Interviewer: The target is a DUF7674 domain-containing protein from Pinibacter: MITSKEANGLLLKSIPKITIKENGIEDAMLAFATYTRQSAQDCDISRIKKCMSVAQELYANGDAELKTLIERVYIPALKQAINRNCAEARLLQIYIPVGLYQLYVMQGFSRD

The starting binder is a nanobody, numbered sequentially along its chain: EVQLVESGGGLVQAGGSLRLSCVASGITEPLFNMAWYRQPPGNERDWVATIIDDHTKYADSVKGRFTVSRDNAKNTLYLQMNSLEPEDTATYYCWDEDREIWGQGTLVTVSS

Backbone model:
């Protein structure tokens, strides 16, 4: 299980170019979401696929705090990123890992 | 004006099959990123299947029983539903992700 304390290290190891300004997991998740959005703005399929793969690992193997941050911070940012108006935007949903796809498509239907 | 119209719903006994159609009108580009959702009576709308170009994704509850397909010569999205169960009873909606439009729905009732 990946703890919220370990998540910053995992992000830096998996995505060396990410910039995390603070040590808190909330700030790290925001930085990760920002990096993912930038990758979509650049229409960089390879980078966004890697981001989605890392997000899947954090969600599948993360503690309760990490899972909540993926659901409440990362998935909304991913949905905004995929709604970008570039030629490759139509293909980005193909790359969403199976474990995140239900969260992605159901964004906005829950009333909890 | 773009419209989606579903058809093919009806009453069927458990174990039976139905094929739903969703015909798009008023479009200037082919169908690309399309999905089926369903809303059981008294419940929230839930995701069923997605087709993006030639790639398909299915909810676990329907995998192996339902098949989504698209025929762009007819501007039509299909859902083949086999081995129907009473839990499949719902209004089925067609969704065009790129245009962000819903169809009006077609009711499927599966009796025991």

Designer: All structures and binding effects here are computed predictions, not laboratory measurements.

Interviewer: What does F32N/T50W/E97L do to the binder?

Designer: The old F32 rests against target L91, while T50 and E97 hydrogen-bond to target Y101 and Q93, respectively. This design comes out far behind in the prediction, with no reliable placement on the target. Tryptophan may crowd target Y101, but the three effects cannot be separated.

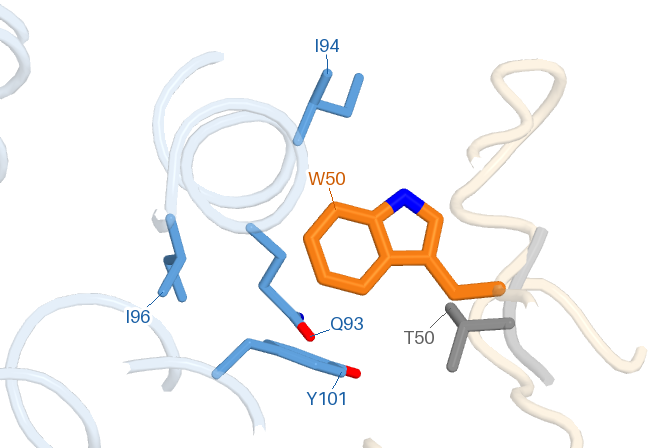
T50W beside target Q93, I94 and Y101, with the old side chain gray, the new one orange and target residues blue. Here and below, any dashes link polar atoms that lie close in one sampled model; a bond that most other predictions lack is treated as absent in the text.

Interviewer: And E97L alone, replacing the CDR3 glutamate that bonds to target Q93?

Designer: Predicted affinity is lower than for the incumbent, still the starting design. Leucine only grazes target Q93, and binder F32 loses target L91. A hydrocarbon side chain probably suits this polar neighbour poorly.

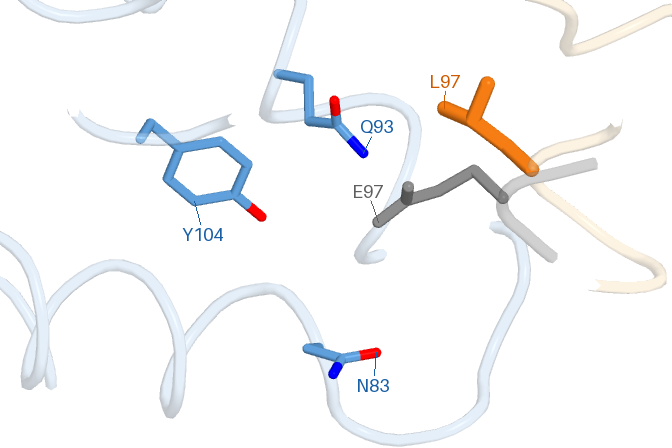
E97L near target N83, Q93 and Y104.

Interviewer: What about F32L/E97I, where the old residues touch target L91 and Q93?

Designer: It is a predicted loss. Binder L32 finds no lasting contact, and I97 hardly reaches target Q93. That resembles E97L, although losing the aromatic ring may also matter.

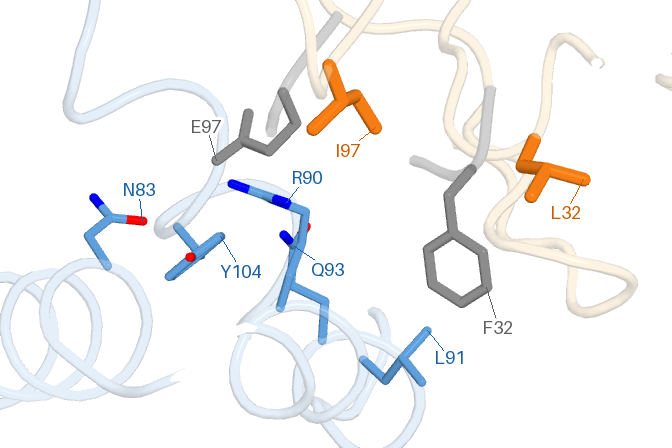
E97I and F32L with target R90, L91 and Q93.

Interviewer: How does F32I/I52A/H55N fare?

Designer: Binder F32 meets target L91; in CDR2, I52 lies against target Q93 and I94, and H55 against that same I94. Predicted affinity is much lower, and the binding arrangement is uncertain. Smaller side chains may leave the target's hydrophobic I94 poorly covered.

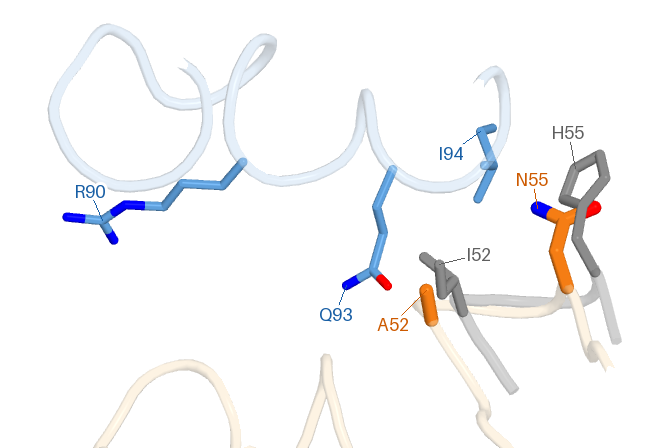
I52A and H55N beside target R90, Q93 and I94.

Interviewer: What happens with F32E/N33D/H55W?

Designer: Binder F32 and H55 contact target L91 and I94, while N33 brushes target R90 and Q93. The predicted loss is large, leaving no trustworthy contacts to read. A charge near target L91 or extra bulk near I94 could be responsible.

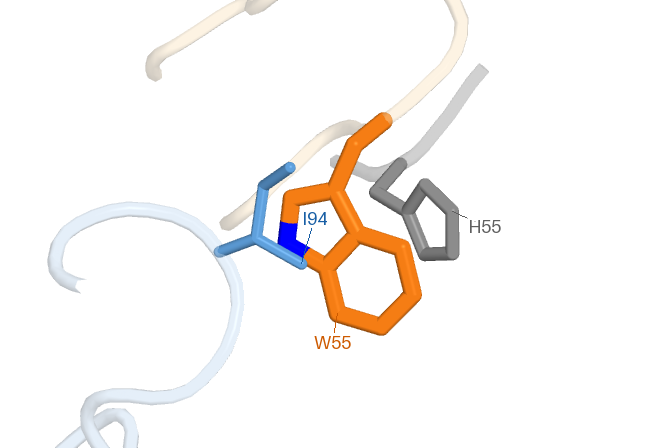
H55W next to target I94.

Interviewer: And F32E/H55V, at those contacts with target L91 and I94?

Designer: It comes out behind in the prediction, without a dependable placement. Burying glutamate beside leucine is generally costly, but valine could also fit less well than the histidine ring.

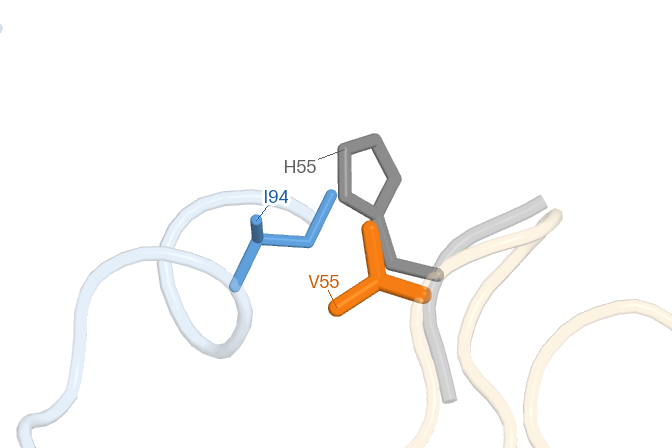
H55V next to target I94.

Interviewer: Binder P30, in CDR1, has no regular target partner. What does P30I do?

Designer: Predicted affinity is essentially unchanged, so proline stays. Isoleucine finds no partner either, suggesting that this position lies outside the interface.

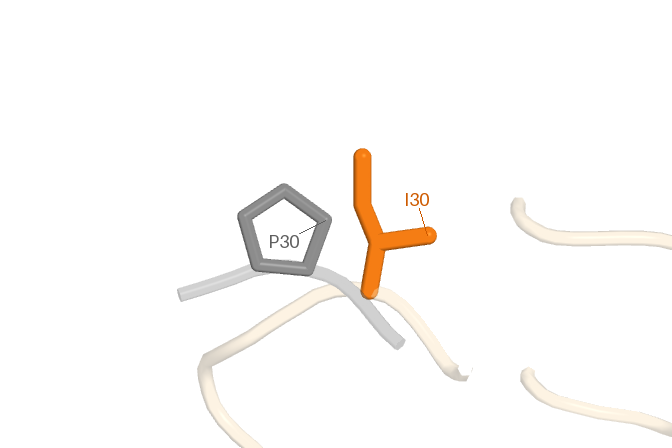
P30I, with no target residue close enough to draw.

Interviewer: What about F32L/T50F/D98E?

Designer: Binder F32 touches target L91, T50 bonds to target Y101, and D98 forms a salt bridge with target R90. Predicted affinity is lower, and the complex is too uncertain to interpret. Both designs with a ring at binder position 50 lose, hinting at limited room, though neither isolates that swap.

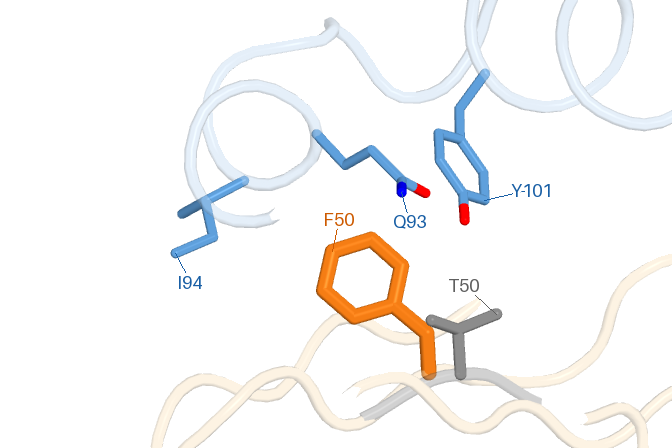
T50F beside target Q93, I94 and Y101.

Interviewer: How about F32W/E97T, changing the partners of target L91 and Q93?

Designer: It comes out about level in the prediction and is not kept. Tryptophan spans target R90 and L91, while threonine makes no consistent contact. The broader ring might offset the lost hydrogen bond, or both changes might matter little.

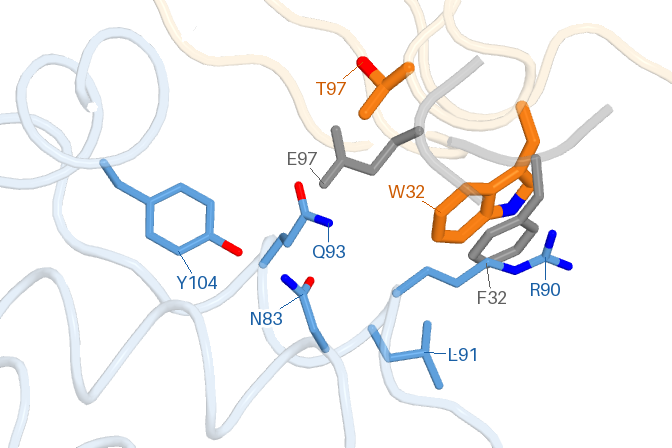
F32W and E97T with target R90, L91 and Q93.

Interviewer: What comes of F32E/I52Y/K57Y?

Designer: Binder F32 meets target L91, and I52 meets target Q93 and I94. Binder K57 bonds to the target backbone at I94 and I96 and lies along I94 and Y101. The result is a large predicted loss, with no credible docking. Two tyrosines may crowd the surface, although the new charge is also suspect.

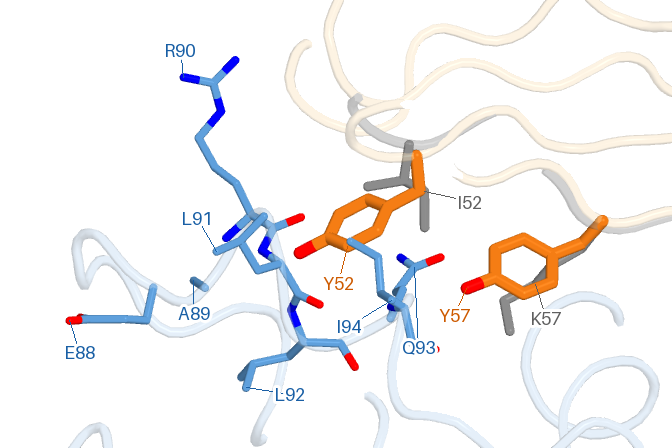
K57Y and I52Y, laid onto the earlier design's pose, near target R90, L91, Q93 and I94.

Interviewer: And N33D/K57R? The asparagine skims target R90 and Q93, and the lysine makes those backbone bonds.

Designer: Predicted affinity is about the same, so the incumbent stays. Arginine preserves the backbone bonds, and D33 bonds to target Q93. Binder Y37 gains a bond to the target's V105 backbone, and E97 a salt bridge with target K79. However, binder T50 loses its bond to target Y101, and positions 52 and 57 no longer press against target I94. These changes plausibly cancel.

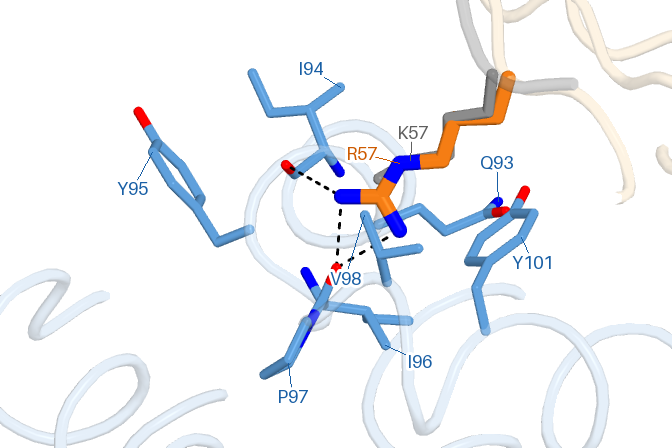
K57R beside target I94, I96 and Y101.

Interviewer: What about H55M/E97L, replacing residues that touch target I94 and Q93?

Designer: It comes out far behind in the prediction, with its position unresolved. E97L alone costs less, so methionine appears to add to the damage, perhaps because histidine's flat ring fits target I94 better.

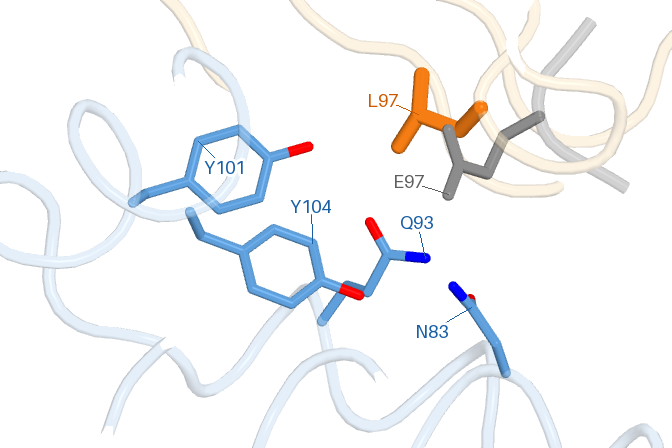
E97L near target N83, Q93 and Y101.

Interviewer: And K57V/E97S, where the old side chains bond to the target's backbone and its Q93?

Designer: That is a predicted loss, without reliable contacts. Valine's side chain cannot hydrogen-bond and may be too short to cover target Y101, but serine's share is unknown.

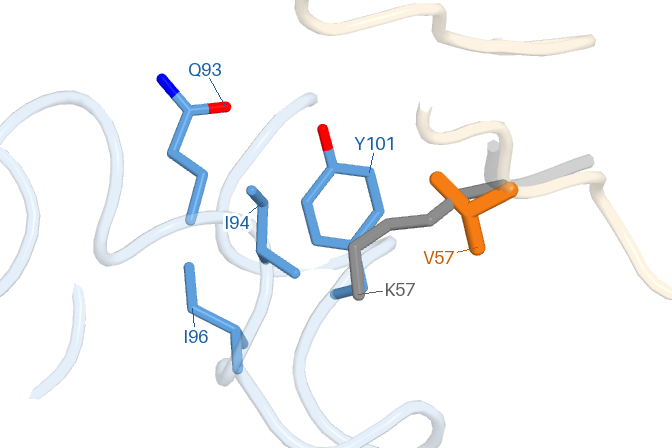
K57V beside target I94, I96 and Y101.

Interviewer: Binder I52 sits against target Q93 and I94. What does I52Q change?

Designer: The prediction is roughly a tie, and isoleucine stays. Glutamine keeps both contacts, though binder F32 loses target L91 and K57 its bond to target I96. The position seems to tolerate a polar side chain of moderate size.

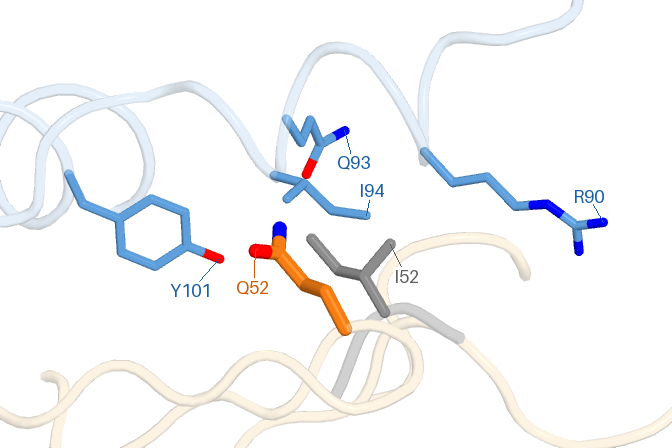
I52Q with target R90, Q93 and I94.

Interviewer: How does E97N/D98E fare, given the old hydrogen bond to target Q93 and salt bridge with target R90?

Designer: It comes out ahead in the prediction and becomes the incumbent. Binder N97 only brushes target Q93, so that bond is apparently dispensable, and E98 keeps the salt bridge. Glutamate's extra reach may suit the arginine while asparagine keeps the loop polar, but neither swap earns the credit alone.

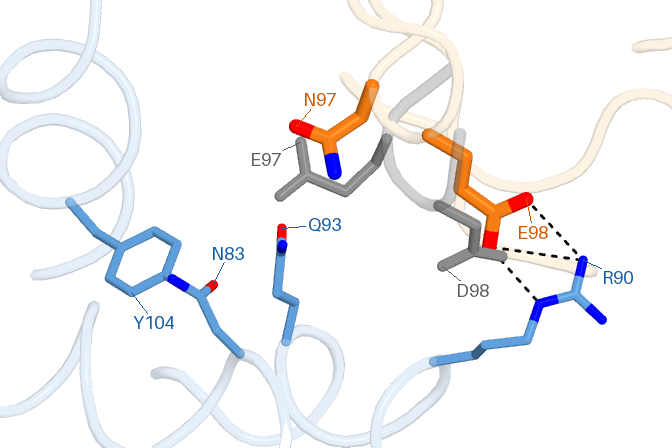
E97N and D98E near target N83, R90 and Q93.

Interviewer: On that incumbent, what does K57F do? The lysine still bonds to the target backbone at I94 and I96.

Designer: Predicted affinity is lower, so the swap is dropped. The ring lies against target I94 and Y101 but cannot make those bonds. Binder T50 also loses its bond to target Y101, while Y37 gains one to the target's V105 backbone. The exchange probably fails to repay the lost polar contacts.

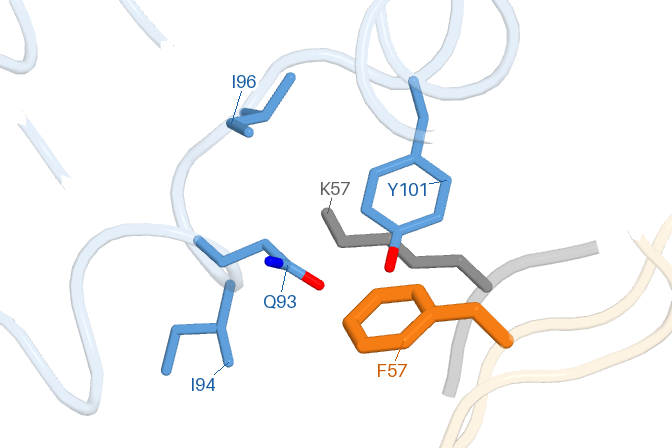
K57F beside target I94, I96 and Y101.

Interviewer: What about F32Q/I52W/K57V?

Designer: Binder F32 now leans on target R90, I52 on target Q93 and I94, and K57 holds the target backbone. Predicted affinity is far lower, and no convincing complex emerges. Tryptophan may be too bulky, compounding the removal of lysine's bonds.

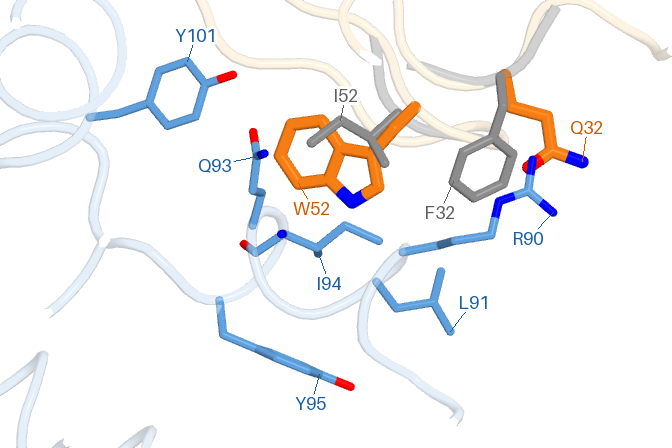
I52W and F32Q, laid onto the earlier design's pose, near target R90, Q93 and I94.

Interviewer: And N33E/K57F/E100Q?

Designer: In the incumbent, N33 bonds to target Q93, K57 bonds to the target backbone, and E100 has no stable partner. This is a predicted gain, and all three swaps carry forward. Binder E33 keeps the bond to target Q93 and adds a salt bridge with R90. Binder F57 covers target I94 and Y101, and Q100 grazes target N83.

Elsewhere in the binder, F32 reaches target A87, N97 bonds to target N83, and Y37 to the target's V105 backbone, while T50 loses target Y101 and W47 loses target Q102. Since K57F alone is a predicted loss, its companions seem to make the difference, most plausibly through the new salt bridge.

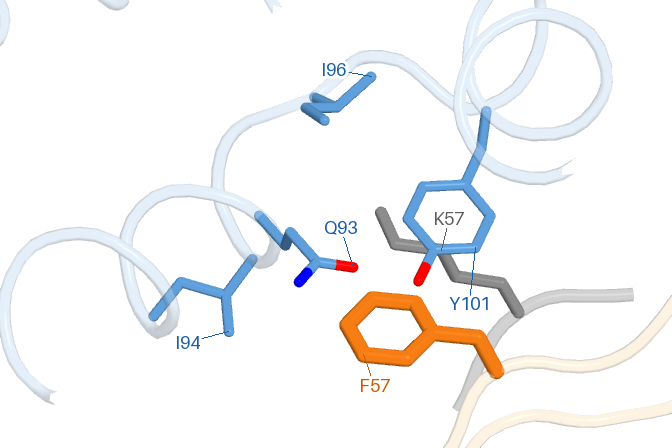
K57F with target Q93, I94, I96 and Y101.

Interviewer: Binder I52 now touches only target Q93. What does I52L do?

Designer: Predicted affinity is higher, and the swap is kept. Leucine contacts target R90 and L91 as well as Q93. It has the same size as isoleucine but branches farther from the backbone, which probably fits this helix better.

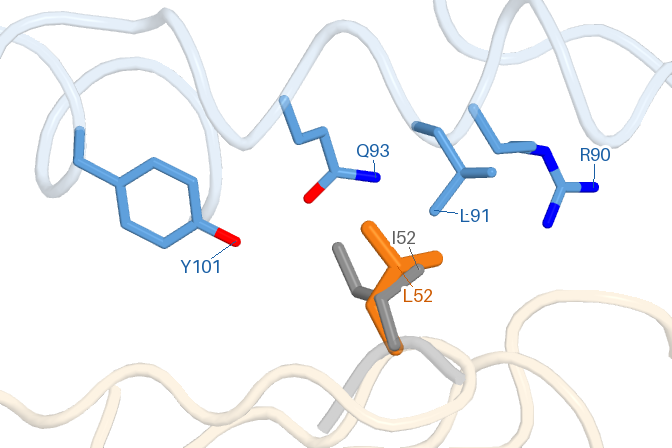
I52L beside target R90, L91 and Q93.

Interviewer: Which design is best overall?

Designer: The one carrying N33E/I52L/K57F/E97N/D98E/E100Q, which comes out far ahead of the start in the prediction and has a confidently modelled interface: EVQLVESGGGLVQAGGSLRLSCVASGITEPLFEMAWYRQPPGNERDWVATILDDHTFYADSVKGRFTVSRDNAKNTLYLQMNSLEPEDTATYYCWDNERQIWGQGTLVTVSS

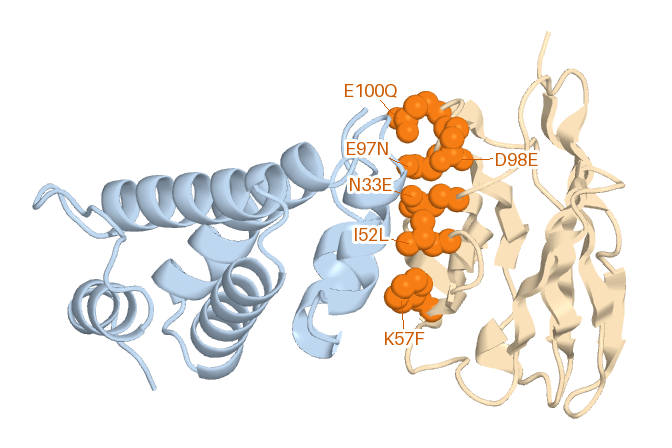
The final complex, with the target pale blue, the binder pale orange and side chains that differ from the start as orange spheres.

Interviewer: What does this target want from a binder?

Designer: The predictions favor glutamates at binder positions 33 and 98, both pairing with target R90, and leucine at 52 against the same helix. They favor an aromatic at binder position 32, histidine at 55 against target I94, and a polar residue at 97, where asparagine bonds to target N83. Binder position 57 takes lysine or arginine for backbone bonds; phenylalanine there comes out ahead only alongside N33E/E100Q.

Unchanged binder residues complete the modelled interface: Y37, W95 and W102 gather around target F109, W47 covers target Y101, Q102, V105 and M106, and D46 bonds to target Q102.

The predictions disfavor leucine at binder position 97, and probably isoleucine too. They also lean against large rings at 50 or 52, valine at 57, non-aromatic residues at 32 and replacing H55, though those warnings rest on combined swaps.